How does a binder grip a surface where greasy leucine and methionine side chains lie among charged and polar ones? That is the problem posed by this site, spanning helices and strands of the molybdopterin synthase catalytic subunit from a Chloroflexota bacterium.

Target: MVTAKALDSSLIRSAVQTDESGAVIIFEGVVRNHHEGHSVVRLEYEAYVEMATTQILHVRDEILSTFREREVYEVMIQHRIGTLEIGDTSLIVAVSAAHRADAFEAALKAVDRVKETVPIWKKEWSADGAQWQEGLKPRP

Starting nanobody: EVQLVESGGGVVQPGGSLRLSCVASRISSDIKLMAWYRQTPGNQRDWLATITKKGDSVYADSVKGRFTVSRDNAKNTVYLQMNSLRPEDTALYYCRDELRDYWGQGTLVTVSS

Folding the sequences together gives this model.
């Protein structure tokens, strides 16, 4: 899911769990006050929402398919867009699985695939002026 | 694929109540995260509430205390109870499977004196 609303990790933790689950992993990507040697006071995330949503669904399906035989039961992915302050959650990746090793591996792979394939980019704002770093931008 | 069908919309006076229903066409444990949205002409869809399979729920500030989301898992149905309705609640109301990005076609609510 791509959304402008604040992400709720407690709600997603409740939603991802199954009765078969022995492990739940929650990854939260959080806005830091520092990136690549410069200070950050806030971020703005931008996306083509329909394309980003489609790619997030593809990542979920890829992870569920890759880990089918290793009892990964659910993968939930939410990315926030718009203006975020320091400490705000920009990304939640939640995984439920029978066993902790598979839950950790699936969660890490899901986070990596989101960053590699989902067309969401950011602008970083510093204390001394506007700066930005580009992520994945789709073709216009 | 899951098909979502909203119902229960209509015309109501300010201060009135309505209950919306969202029925999923398949009986499945796949419906883990369901939400209600509304849309006025020329605007984006606004999120209102989300409910988990276990019944945990969160609300947008604009409707908190007036709207209640609930579900009946045996019927694959999610409800939105809307109380103390105001003219600004006039909109097309949608349910959404937030996990798999399925939307219903919407049900119209009109609040007018």
């Amino acid at each position: 899911m791509v959304t402008a609303k604040a992400l709720d990790s407690s709600l997603i933790r409740s939603a991802v769990q199954t009765d078969e689950s022995g492990a739940v992993i929650i990854f939260e990507g959080v806005v830091r006050n520092h990136h690549e040697g410069h200070s950050v006071v806030r971020l703005e995330y931008e996306a083509y929402v329909e394309m980003a949503t489609t790619q997030i669904l593809h990542v979920r399906d890829e992870i569920l398919s890759t880990f089918r035989e290793r009892e990964v039961y659910e993968v939930m992915i939410q990315h926030r867009i718009g203006t975020l302050e320091i400490g705000d959650t920009s990304l939640i990746v939640a995984v439920s699985a029978a066993h902790r090793a598979d839950a950790f591996e699936a969660a890490l792979k899901a986070v990596d695939r989101v960053k590699e394939t989902v067309p969401i980019w950011k602008k970083e704002w510093s204390a001394d002026g506007a700066q930005w770093q580009e992520g994945l931008k789709p073709r216009p | 694929e899951v098909q979502l069908v909203e119902s229960g919309g209509g015309v109501v006076q300010p201060g009135g109540s309505l209950r919306l229903s969202c029925v999923a066409s398949r009986i499945s444990s796949d419906i883990k995260l369901m939400a209600w949205y509304r849309q006025t002409p020329g605007n984006q869809r606004d999120w209102l509430a989300t409910i988990t399979k276990k019944g945990d729920s969160v609300y947008a500030d604009s409707v908190k205390g007036r709207f209640t989301v609930s579900r009946d898992n045996a019927k694959n149905t999610v409800y939105l109870q809307m109380n103390s309705l105001r003219p600004e609640d006039t909109a097309l109301y949608y349910c959404r499977d937030e996990l798999r990005d399925y939307w219903g076609q919407g049900t119209l609510v009109t609040v007018s004196s």

All structures and outcomes here are computed from predicted interfaces, not measured. Numbering runs sequentially along each chain, not by an antibody scheme, and residues belong to the nanobody unless marked as the target's. Each mutant is made from the current lead, initially the starting nanobody, and compared with it.

## Mutant 1

Do L33Q, K54L and L99I reduce binding?

Result: Yes, predicted binding falls sharply. L99 in CDR3 rests against target R60 and M76, while L33 (CDR1) and K54 (CDR2) only graze the surface. No reliable pose remains; polar glutamine may suit target L11 and I12 poorly.

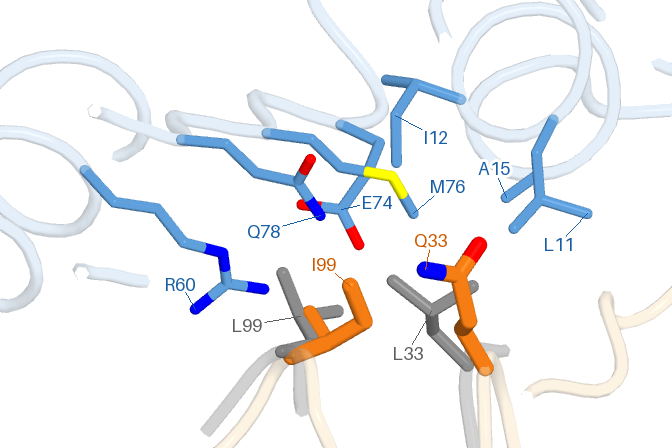
L99I and L33Q near target L11, I12, R60 and M76, with old side chains gray, new ones orange and the target blue. Each close-up shows one of several predicted models, with close polar atoms joined by dashes; a bond that most other predictions lack is treated as absent in the text.

## Mutant 2

What change is predicted for L33I, V58A and L99F?

Result: None. I33 meets target A15 and F99 adds target E74, while A58 in CDR2 loosens contact with target L11. Gains and losses may cancel, and the current lead stays.

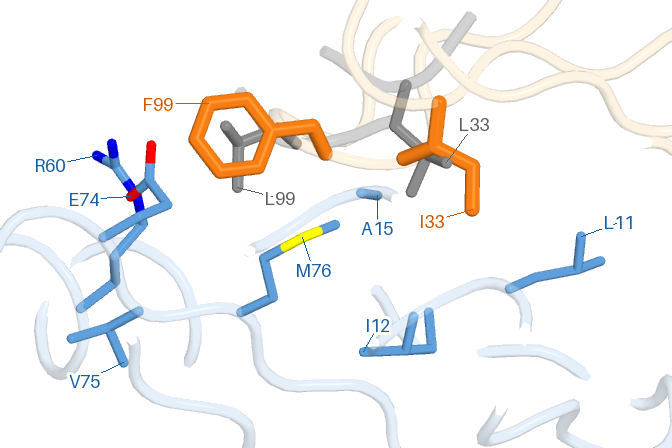
L99F and L33I near target A15, R60, E74 and M76.

## Mutant 3

Do T52L and R100F improve on the current lead?

Result: No, modelled binding declines steeply. T52 (CDR2) nestles against target L11 and A15, and R100 (CDR3) brushes target L57. The mutant cannot be placed confidently; leucine may crowd the helix.

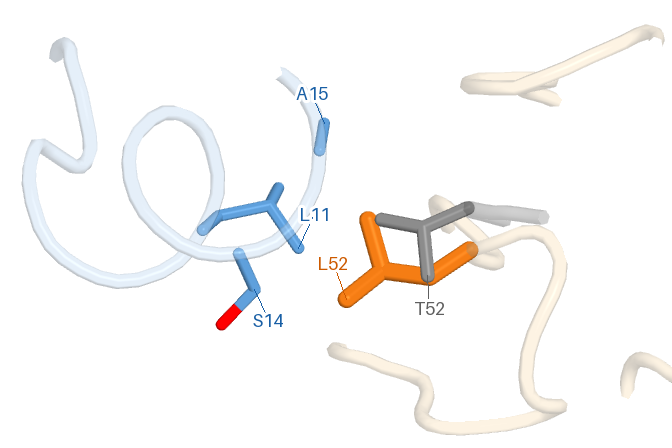
T52L beside target L11, S14 and A15.

## Mutant 4

Would K54Y, S57Y and R100Q raise or lower binding?

Result: Lower it greatly, by prediction. The original residues, S57 in CDR2 included, make only glancing contacts, which do not explain why docking becomes uncertain.

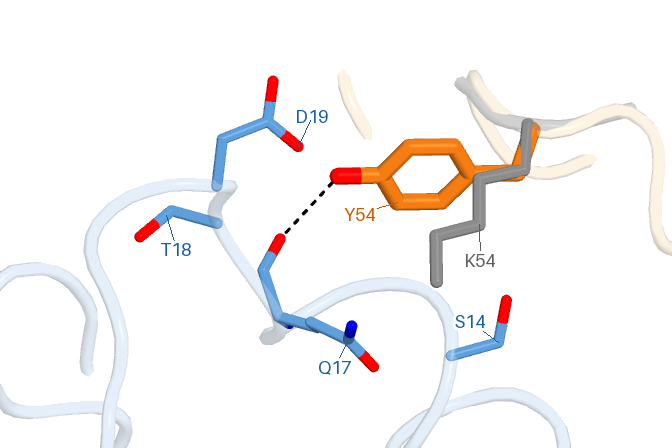
K54Y near target S14, Q17 and T18.

## Mutant 5

What do E98Y, R100Y and D101R do to affinity?

Result: They lower predicted affinity severely. E98 lies against target M1 and D101 against target T53. Adding bulk and removing both acids may disrupt CDR3, and no dependable pose emerges.

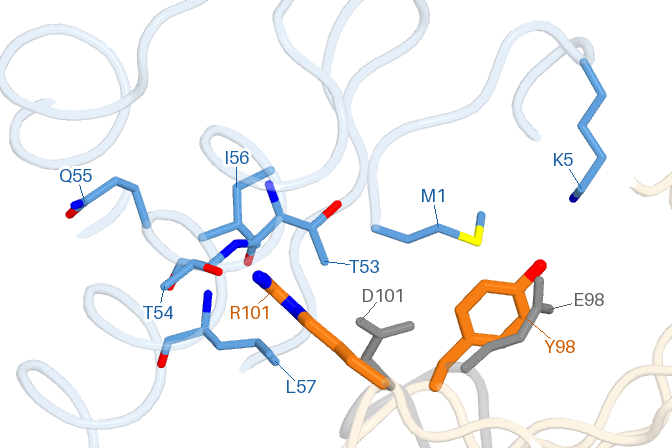
E98Y and D101R near target M1, K5 and T53.

## Mutant 6

Suppose you introduce K54E, V58I and L99D. What happens?

Result: Computed binding decreases greatly. V58 covers target L11 and L99 covers target M76, but the mutant has no convincing fit. Burying aspartate against methionine could be costly.

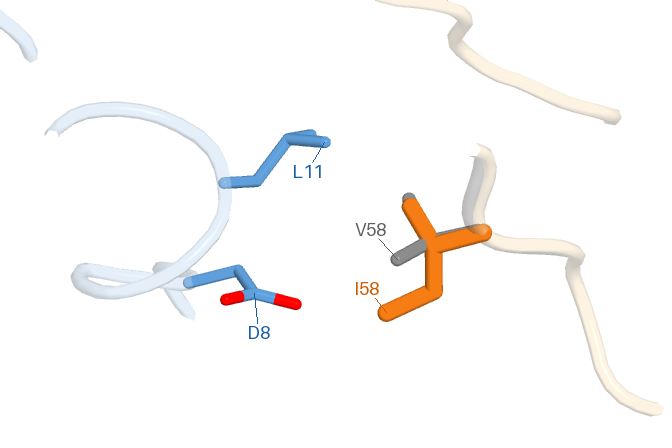
V58I beside target D8 and L11.

## Mutant 7

Do L33T and K54R reduce binding?

Result: Yes, a large loss is predicted. L33 skims target L11, I12 and A15, and K54 skims target S14 and Q17. These light contacts do not readily explain the loss of a trustworthy pose.

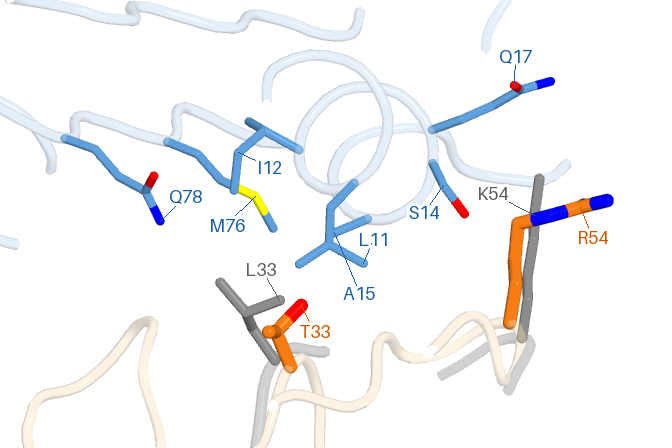
L33T and K54R near target I12, S14, A15 and Q17.

## Mutant 8

Which word describes the predicted effect of T50R and D101S?

Result: Decline, and a steep one. T50 in CDR2 sits against target L11, where long, charged arginine may not fit. The contact with target T53 is edited too, and the mutant's placement is unresolved.

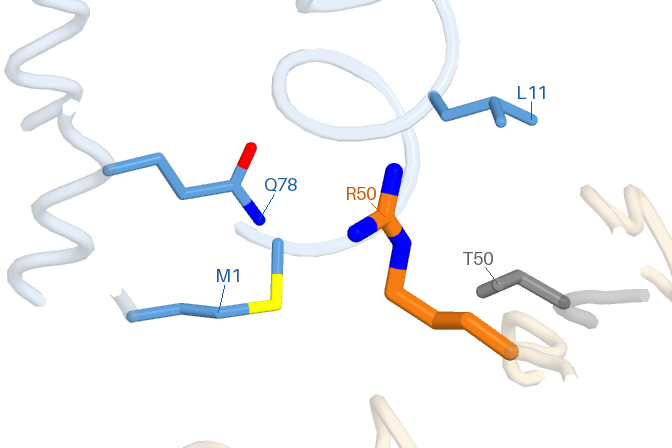
T50R near target M1, L11 and Q78.

## Mutant 9

Does binding improve with T52L, R96P and L99F?

Result: No, expected binding drops heavily, leaving no credible pose. R96 only brushes target M1, but proline could distort CDR3. T52L may again crowd the helix, whereas L99F is tolerated in mutant 2.

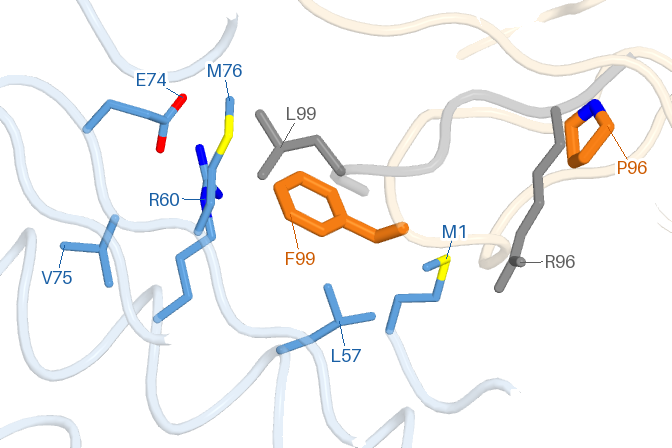
L99F and R96P near target M1, R60 and M76.

## Mutant 10

Should L33R, K54W and S57R raise or lower binding?

Result: Lower it markedly, in the model. Three light contacts give way to an uncertain pose. Both arginines would bring charge near hydrophobic target L11, a plausible mismatch.

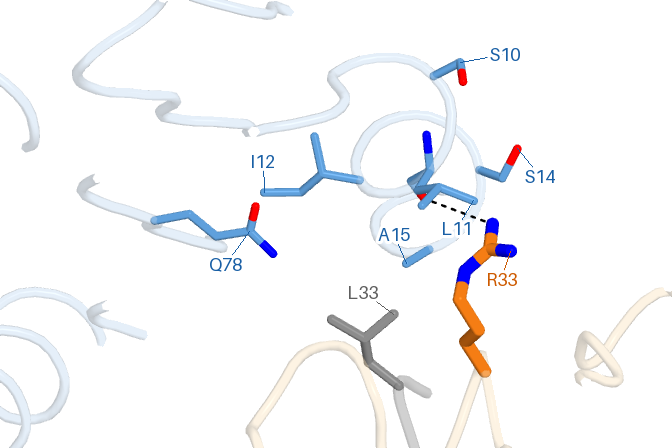
L33R near target L11, I12 and A15.

## Mutant 11

What do V58S and L99A do to affinity?

Result: They raise predicted affinity, and this becomes the current lead. S58 barely reaches target L11, and A99 keeps target M76 but releases target R60. Meanwhile T52 gains a hydrogen bond to target S14, against which both T52 and D56 now pack. Smaller side chains may let CDR2 settle onto the helix, though neither mutation is tested alone.

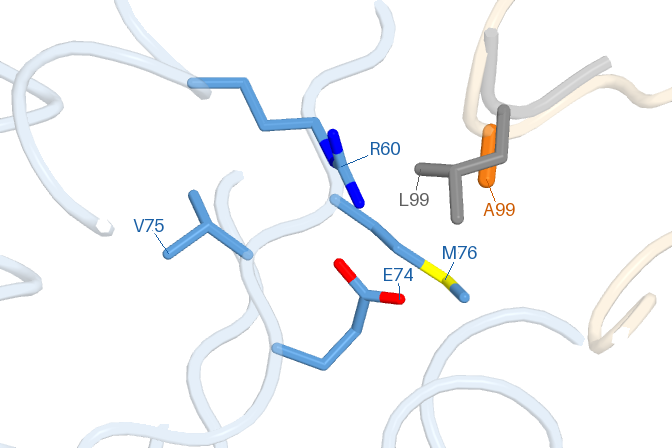
L99A beside target R60, E74 and M76.

## Mutant 12

What happens if you introduce R96L, A99L and D101V?

Result: Predicted binding increases, and all three are carried forward. V101 touches target T53 and L57, plausibly suiting that leucine better than an acid does. L99 regains target R60, while L96 still only grazes target M1. Hydrogen bonds form from T50 to target K5 and from S58 to target D8, although T52 loses its bond to target S14.

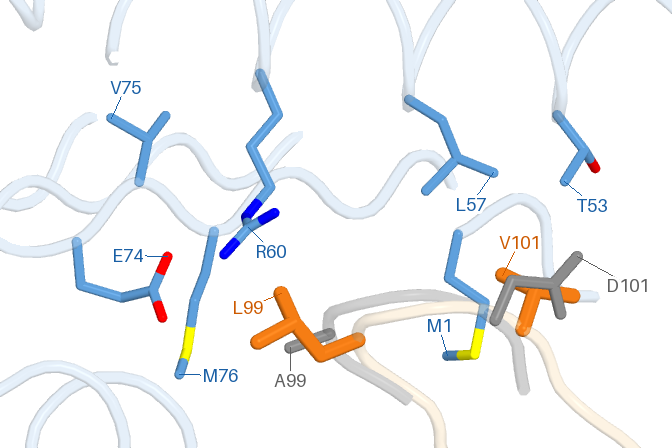
A99L and D101V near target T53, L57, R60 and M76.

## Mutant 13

Do D56L, E98D and R100K reduce binding?

Result: Yes, computed binding falls drastically, with no secure pose. D56 in CDR2 hydrogen-bonds to target S14, which leucine's side chain cannot do. E98 forms a salt bridge with target K5 and a hydrogen bond with target Q78, where shorter aspartate may fall short. K100 retains the positive charge that lies near target R60.

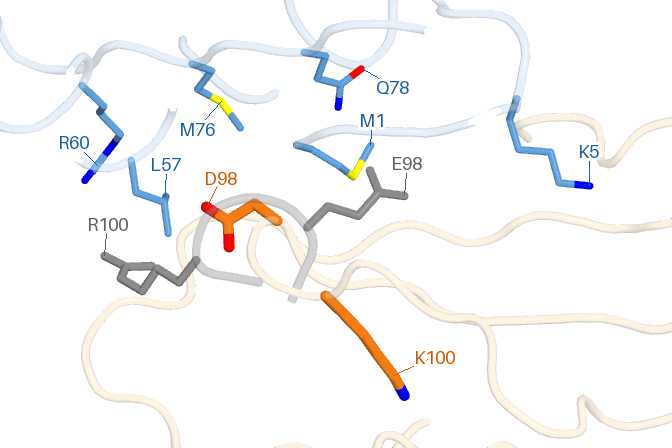
E98D and R100K near target K5, R60 and Q78.

## Mutant 14

What is predicted for T52V, D56S and L99P?

Result: Decline. V52 preserves packing against target L11 and A15, but S56 loses the hydrogen bond to target S14, and P99 releases target R60. S58 also loses its bond to target D8. Since A99 gives up the same contact as P99 in an improved mutant, the lost hydrogen bonds or proline's rigidity seem likelier causes.

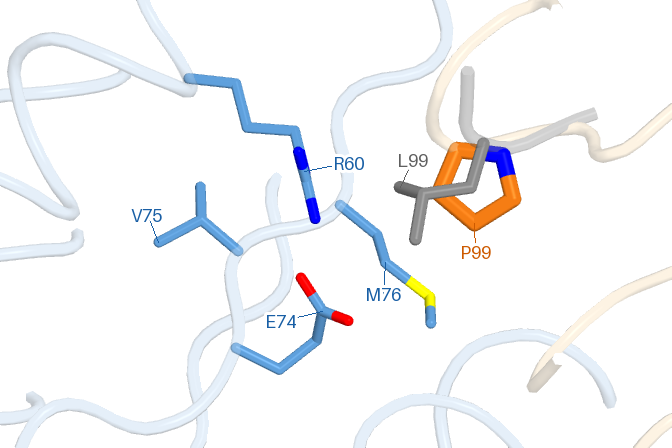
L99P beside target R60 and M76.

## Mutant 15

Do K32Y, L33S and V101W improve on the current lead?

Result: No, modelled binding is far weaker, and the pose changes. K32 in CDR1 gives up its salt bridge with target E74, with Y32 lying at target L11 and S14 instead. S33 loses leucine's hydrophobic packing, while W101 meets target L57 and R60. Removing both CDR1 anchors may be what shifts the nanobody.

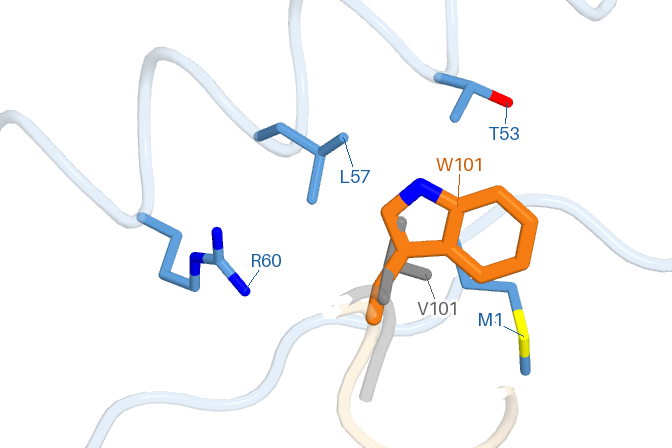
V101W near target T53, L57 and R60.

## Mutant 16

Would I31L, S58G and L99V raise or lower binding?

Result: Raise it, by prediction, making this the current lead. Position 31 in CDR1 has no steady contact either way, G58 loses the hydrogen bond to target D8, and V99 keeps target R60 and M76. The contacts do not explain the gain.

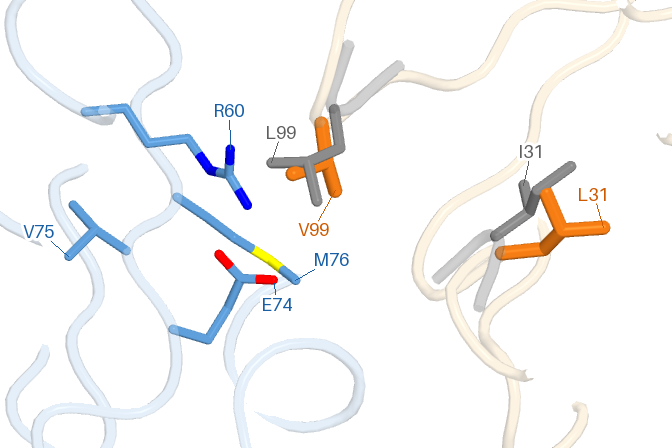
L99V and I31L, with target R60, E74 and M76.

## Mutant 17

What do L96R and V101D do to affinity?

Result: They lower predicted affinity. R96 now presses against target M1, D101 loses target L57, and E98 loses contact with target M1 and Q78. This reversal supports the uncharged pair from mutant 12 without separating the two.

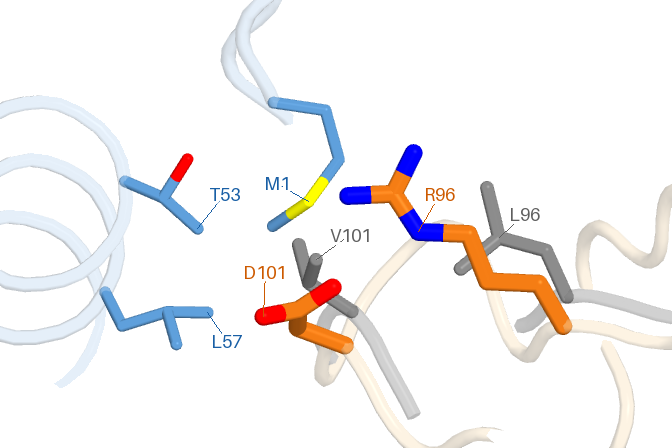
V101D and L96R near target M1, T53 and L57.

## What this target asks for

The best design is mutant 16, carrying I31L, V58G, R96L, L99V and D101V. It is predicted to bind far better than the start, with a confidently modelled interface.

Final sequence: EVQLVESGGGVVQPGGSLRLSCVASRISSDLKLMAWYRQTPGNQRDWLATITKKGDSGYADSVKGRFTVSRDNAKNTVYLQMNSLRPEDTALYYCLDEVRVYWGQGTLVTVSS

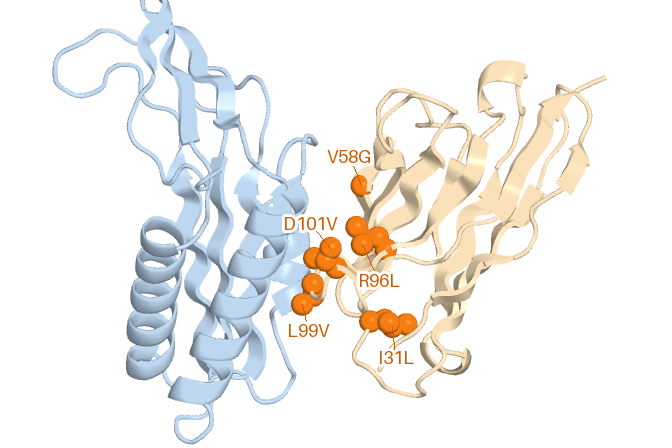
The final complex, with the target pale blue, the binder pale orange and side chains that differ from the start as orange spheres.

The predictions favor compact hydrophobic contacts flanked by polar anchors. K32 pairs with target E74, E98 with target K5 and Q78, and D56 with target S14. T50 and T52 cover target L11 while hydrogen-bonding to target K5 and S14 respectively, and framework W47 rests on target K5. L33 meets target A15, V99 meets target R60 and M76, and V101 spans target M1, T53 and L57.

They also favor a small residue at 58, a nonpolar one at 99, where several sizes are tolerated, and uncharged residues at 96 and 101 together. They disfavor polar residues at 33, bulk at 50 or 52, replacing K54 and removing the polar anchors, though each warning rests on combined mutations.